The starting design is a 77-residue minibinder that rests its second and third helices against a mostly loop-built surface of its target, a bacterial NAD(P)H-dependent FMN reductase. All structures here are computed, and every effect on binding is a prediction drawn from them, not a measurement.

Target sequence: MSKLNIGIILGSTRQGRLSPQVGEWVKKVADGRNDANYEIVDIVDYKLPFFGEADATEQAKAWNEKLFALDGFVFIAQEYNHSITGALKNAIDYAREAWNNKAAGIVSYGSVGGARAAEHLRGILGEVSVADVRVQVALSLFTDFENMSVFKPADLHLTNLNAMLDQVIAWSGALKTIR

Starting binder sequence: SSFVDRMNAKIEVLRVEIAALARRPGADEEYIVNMQQALDDLQEMMAEDPDGDRALYEKYLRVIQNAAADVRRKLDQ

In silico complex, binder last:
């Protein structure tokens, strides 16, 4: 079976967002595993207007084509107001089938590790038939970032990140057999 | 406790300072929102465990204070 394609989805779009730093760390660790093709998928690049506000036919097409090409996901989820960002929710709402029967891992961040965002995202992923794996990475703005702005993760996160990726690869491979 | 009361007083001073930074043109909205959420979460941590790790609570407050100072420096240049 050919290598799986895993998308590392950056779940924020605001100026000054931290998700690119987190996503690059995940990609660096993941690439060293030699077990799948890992790709940063930055929702900023797809220019998705708020759902329903504008004709987004070409943007939605490009977004769906990207997701269809992926076998699994890693969500980089910032906690904002007790949940995921509106931008991430909007991007999820722009696809349906392209999500189905694929696995995902959650890497969340916030002052309490993004725990509320992670829990809300698990419910959302269930609606679109994504199998969220149990192991997650929770990054603290207090201890894993310098001045809440420069990503400097504690080494202990490497164990959970690799365990999460093991599950994502295994589950995405299994789910690919029913697609 | 008197420790939690003193911490909450410092938090409210810092909240006012961060709100003032947020009103300045060019303020980094993401940085501001993250600091505001962190203050709320620190207060909640202390409310849920007022006899908890005092040094840890003070460290978290310093982290937010340093972030606010960084925002101020960037706006002042």
């Amino acid at each position: 079976m050919s290598k799986l394609n895993i998308g590392i989805i950056l779940g924020s779009t605001r100026q000054g967002r931290l998700s690119p730093q987190v996503g690059e760390w995940v990609k660096k660790v993941a690439d060293g595993r030699n077990d799948a093709n890992y790709e940063i998928v930055d929702i900023v690049d797809y220019k998705l207007p708020f759902f329903g506000e504008a004709d987004a036919t070409e943007q939605a097409k490009a977004w769906n084509e990207k997701l269809f090409a992926l076998d699994g996901f890693v969500f980089i989820a910032q906690e904002y107001n007790h949940s995921i960002t509106g931008a991430l929710k909007n991007a999820i709402d722009y696809a349906r089938e392209a999500w189905n029967n694929k696995a995902a891992g959650i890497v969340s961040y916030g002052s309490v590790g993004g725990a509320r965002a992670a829990e809300h995202l698990r419910g959302i992923l269930g609606e679109v038939s994504v199998a969220d794996v149990r192991v997650q990475v929770a990054l603290s703005l207090f201890t894993d970032f310098e001045n809440m702005s420069v990503f400097k993760p504690a080494d202990l996160h490497l164990t959970n990140l690799n365990a999460m990726l093991d599950q994502v690869i295994a589950w995405s491979g299994a789910l690919k057999t029913i697609r | 406790s008197s420790f939690v009361d003193r911490m909450n007083a410092k938090i409210e001073v810092l909240r006012v300072e961060i709100a003032a930074l947020a009103r300045r043109p060019g303020a980094d909205e993401e940085y501001i929102v993250n600091m505001q959420q962190a203050l709320d979460d620190l207060q909640e941590m202390m409310a849920e465990d007022p006899d908890g790790d005092r040094a840890l609570y003070e460290k978290y407050l310093r982290v937010i204070q340093n972030a606010a100072a960084d925002v101020r420096r960037k706006l002042d240049q």

Helix 2 supplies the polar contacts. Near its start, binder E29 and E30 form salt bridges with target R14, while binder E30 and N34 hydrogen-bond to target Q78. Binder Y31 lies along the target loop from N147 to S149. Farther on, binder D41 pairs with target R116 and hydrogen-bonds to S111, though it also sits near the like charge of E79.

Helix 3 joins helix 2 in a greasier patch. Binder A38, M45, Y60, V63 and I64 gather around target F142, and binder M35, V63 and A67 touch target M148.

Each trial makes a mutation in the baseline, the best design so far, and is judged against it.

## Trial 1: Y60R

If the binder carries Y60R, how is it expected to fare against the target?

Result: Likely worse than the baseline. On helix 3, the tyrosine rests against target F142, and the arginine does too. Elsewhere, binder Q37 gains a hydrogen bond to the backbone of target N81, while binder M35 loses touch with target M148. A flexible, charged side chain is probably a poorer neighbor for a phenylalanine here than another aromatic ring. The starting design remains the baseline.

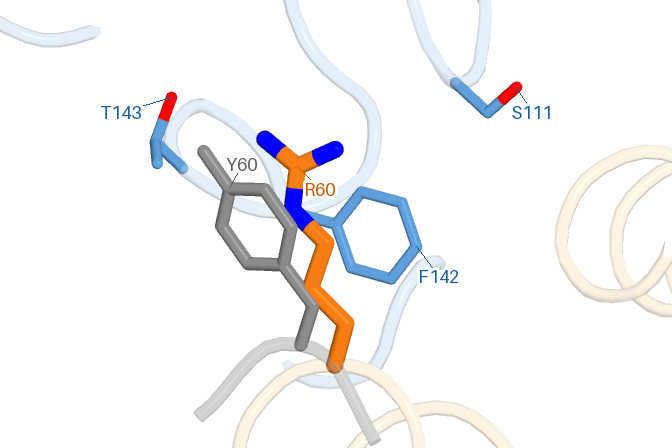
Y60R beside target S111, F142 and T143, with the old side chain in gray, the new one in orange and target residues in blue. Dashes in these pictures mark polar contacts in a single prediction; the text goes by what most predictions agree on, which may be fewer bonds.

## Trial 2: E44Q

Does predicted binding rise after E44Q?

Result: No, it stays about flat. This helix 2 glutamate only grazes target R116, and the glutamine makes no lasting contact with the target. Opposite charges can attract, but this pair seems too loosely engaged for the loss of charge to matter. The mutation is not kept.

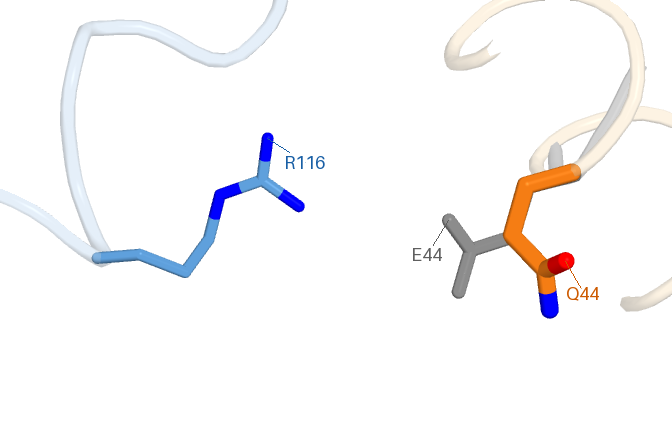
E44Q shown with target R116.

## Trial 3: Y31R

Is the interaction likely to be reinforced by Y31R?

Result: Yes, likely reinforced. The tyrosine, early in helix 2, lies against target M148 and S149 and hydrogen-bonds to S149 and the backbone of N147. Arginine keeps the backbone bond and still leans on S149, but gives up the rest. Binder A67 also comes into contact with target N147.

The contacts alone don't explain the gain, though a long, flexible hydrogen-bond donor may suit a loop with exposed backbone carbonyls. Y31R joins the baseline.

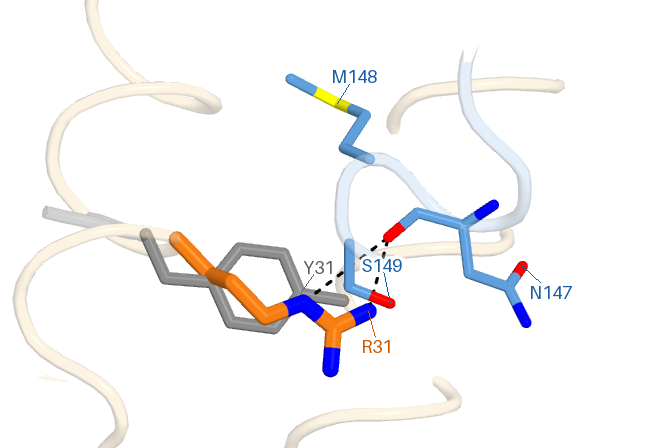
Y31R next to target N147, M148 and S149.

## Trial 4: Y60R

With R31 in place, does Y60R push the predicted affinity up or down?

Result: Down. Arginine again takes over the tyrosine's contact with target F142, this time with no changes elsewhere. That points more directly to the side chain itself, suggesting that touching F142 is not enough and the kind of surface offered matters. Y60 stays.

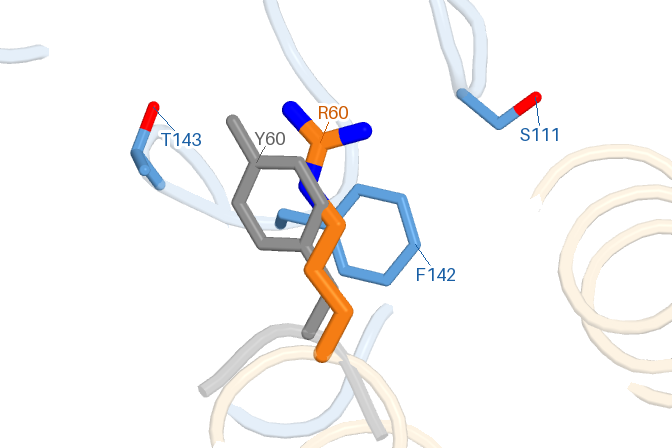
Y60R in the R31 design, with target S111, F142 and T143.

## Trial 5: M45T

Is the M45T variant expected to outperform the baseline?

Result: No, it is predicted to underperform. In the current baseline, this methionine late in helix 2 only brushes target S111, V112 and F142. The shorter threonine has no stable contact with the target at all. Even light nonpolar cover may be worth having here, and threonine's branched side chain is also less comfortable in a helix. M45 is retained.

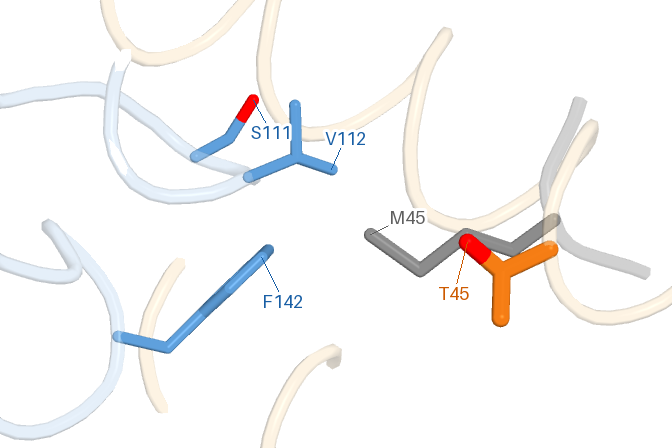
M45T near target S111, V112 and F142.

## Trial 6: Q37L

Would Q37L hurt how the binder sticks to the target?

Result: Yes, it's predicted to hurt. The glutamine, midway along helix 2, sits just within reach of target N81 and S111. Leucine settles against target Y80 instead. A new nonpolar contact sounds attractive, but leucine's side chain cannot hydrogen-bond, which may be a drawback beside this largely polar loop. The baseline keeps Q37.

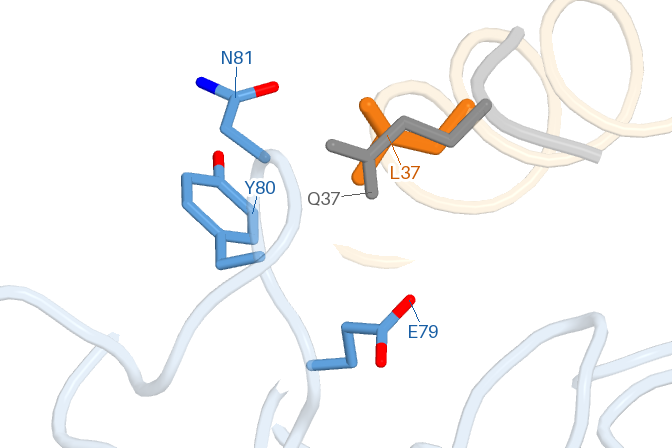
Q37L alongside target E79, Y80 and N81.

## Trial 7: V63K

How would a binder carrying V63K compare with the baseline?

Result: It is predicted to bind worse. The helix 3 valine nestles against both F142 and M148 of the target. Lysine stays on F142 and adds a hydrogen bond to its backbone, but leaves M148, as does binder M35. The new bond apparently cannot pay for putting a long, charged side chain where a compact, nonpolar one fits. The mutation is dropped.

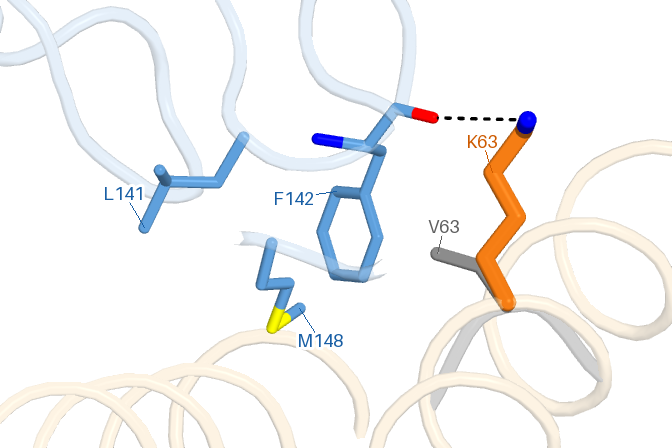
V63K with target L141, F142 and M148.

## Trial 8: N34L

Does modeled binding rise after N34L?

Result: Yes, it rises. This helix 2 asparagine hydrogen-bonds to target Q78 and touches L141. Leucine gives up the bond and sits against both L18 and L141, which suggests that the spot favors a hydrophobic side chain.

The surroundings shift as well. Binder R31 now reaches target M148, binder M45 settles on target F142, and binder Q37 hydrogen-bonds to the backbone of target N81. Binder M35 and V63 both come away from M148. N34L is carried forward alongside Y31R.

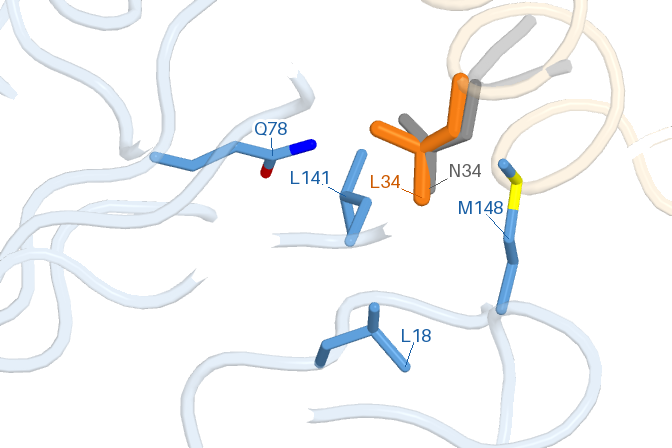
N34L among target L18, Q78, L141 and M148.

## Trial 9: Y60R

On the Y31R/N34L baseline, is Y60R likely to reinforce the interaction?

Result: No, it likely undermines it, and by a wide margin. Arginine still touches target F142 as the tyrosine does, but other contacts slip. Binder R31 leaves target M148, binder A38 leaves F142, and binder D41 no longer rests on V112. All of these binder residues are on helix 2, so the tyrosine may help to seat the neighboring helix as well as its own. Y60 remains.

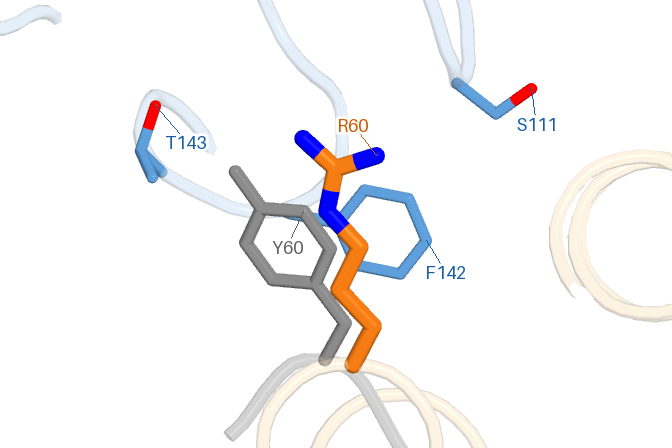
Y60R in the Y31R/N34L design, with target S111, F142 and T143.

## Trial 10: D70M

Which way does D70M push the binder's predicted affinity?

Result: Up. The aspartate, late in helix 3, touches target N147. Methionine keeps that contact and extends to S149. Binder R31 rearranges too, trading its hydrogen bond to the N147 backbone for bonds to the backbones of target G16 and M148, and lying against G16.

The gain may come from a longer, uncharged side chain covering more of the loop, from R31 now bridging two target loops, or from both. D70M enters the baseline.

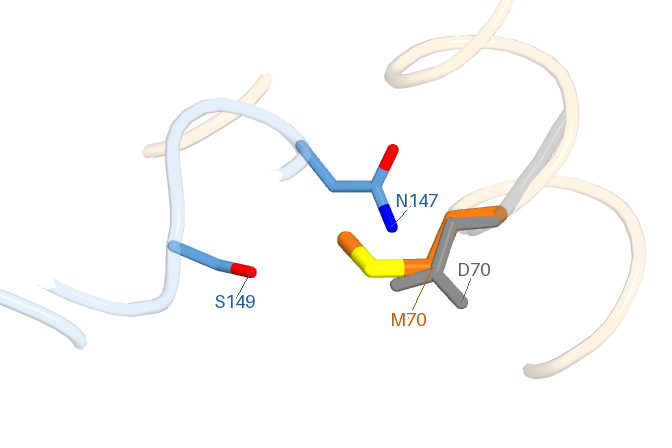
D70M beside target N147 and S149.

## Trial 11: Y60M

Should the Y60M variant outperform the baseline at binding?

Result: No, it is expected to underperform. Methionine preserves the tyrosine's contact with target F142 and carries no charge, so charge alone is unlikely to explain the arginine results. Both replacements are flexible chains without an aromatic ring, which suggests that tyrosine's broad, rigid face is what counts. The baseline is unchanged.

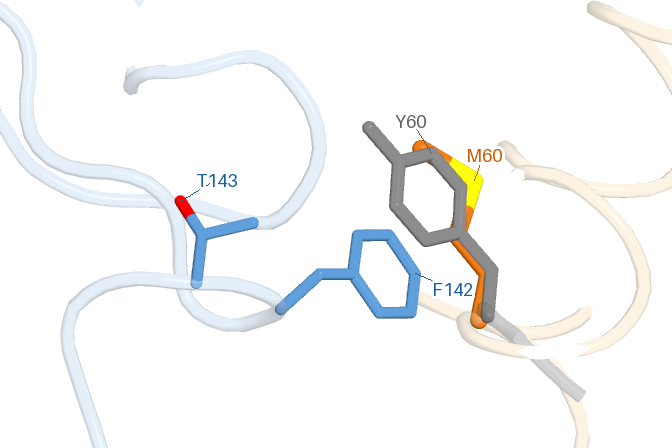
Y60M with target F142 and T143.

## Trial 12: E30T

Would E30T hurt the binder's hold on the target?

Result: Yes, it's predicted to hurt badly. Near the start of helix 2, the glutamate forms a salt bridge with target R14, hydrogen-bonds to Q78 and rests on G16. Threonine stays on G16 and finds a hydrogen bond to the backbone of Q15, but loses both R14 and Q78. Binder Q37 also lets go of target N81. A short, neutral side chain seems to lack the reach and charge to anchor this end of the helix. E30 stays.

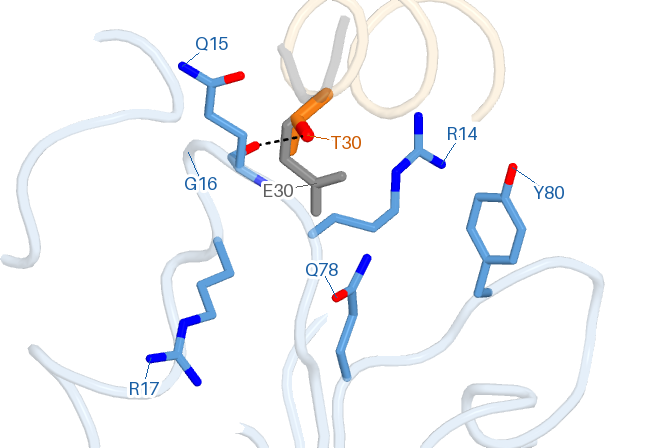
E30T amid target R14, Q15, G16, R17, Q78 and Y80.

## Trial 13: Q37E

If the binder carries Q37E, how is it expected to fare?

Result: Likely on par with the baseline. Glutamate hydrogen-bonds to the backbone of target N81, as glutamine now does. Binder E29 also picks up a salt bridge with target R14, with no clear net benefit. Taken with the leucine result, this suggests that position 37 prefers a polar side chain, whether neutral or acidic. The mutation is not adopted.

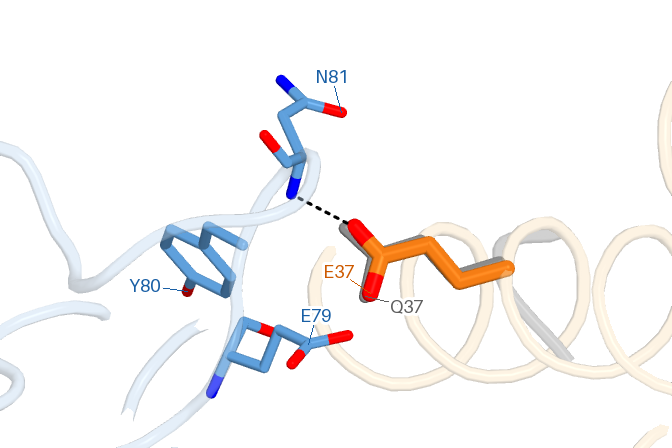
Q37E next to target E79, Y80 and N81.

## Trial 14: V63L

Does computed binding rise after V63L?

Result: No, it falls. Valine and leucine both touch target F142, so the contacts offer no explanation. Since lysine also fares worse here, one reading is that the space beside F142 suits a short side chain and a longer one crowds it, even when nonpolar. V63 is kept.

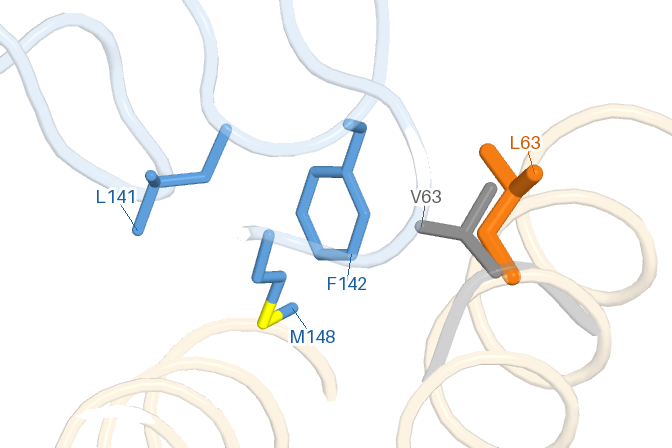
V63L near target L141, F142 and M148.

## Trial 15: L34N

Is the interaction likely to be reinforced by L34N, a return to the starting residue?

Result: No, it is likely undermined severely. Asparagine touches target L141, as leucine does, and recovers its hydrogen bond to Q78, while binder M35 returns to target M148. But binder E30 loses its salt bridge with target R14, and binder R31 loses both its contact with G16 and its bond to the M148 backbone. Leucine therefore appears to support the neighboring polar contacts as well as supplying its own nonpolar one. L34 stays.

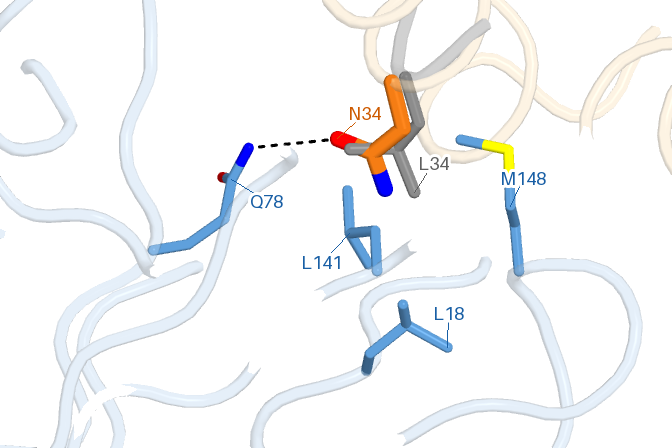
L34N with target L18, Q78, L141 and M148.

## The final design

The best design is Y31R/N34L/D70M. It is predicted to bind far better than the starting design, and its interface is modeled with confidence.

Final binder sequence: SSFVDRMNAKIEVLRVEIAALARRPGADEERIVLMQQALDDLQEMMAEDPDGDRALYEKYLRVIQNAAAMVRRKLDQ

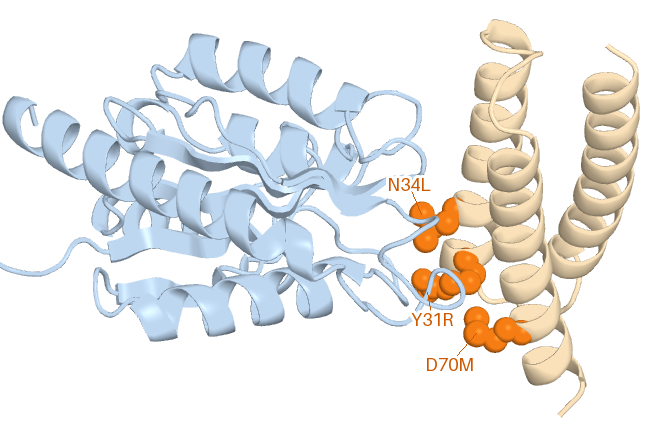
The whole final complex, with the target in pale blue, the binder in pale orange and the side chains that differ from the start as orange spheres.

## What this target wants

The predictions favor a snug nonpolar cluster around target L141 and F142. On the binder, that means leucine at 34, the aromatic tyrosine at 60, a compact valine at 63 and methionine over threonine at 45. Binder A38 and I64 complete the cluster, though neither is varied here.

Around it, they favor long side chains that reach the target's loops. Binder E30 engages target R14 and Q78, binder R31 bonds to the backbones of target G16 and M148, and binder M70 covers target N147 and S149. Position 37 does about equally well with glutamine or glutamate, and the charge at 44 appears dispensable. Binder D41 pairs with target R116 in both the starting and final designs, but its contribution is untested.

The changes they disfavor are a short, neutral residue at 30, asparagine at 34, leucine at 37, a flexible chain in place of the ring at 60, and longer side chains at 63. An added hydrogen bond or nonpolar contact is no guarantee of a predicted gain, especially when it comes at the expense of the contacts around it.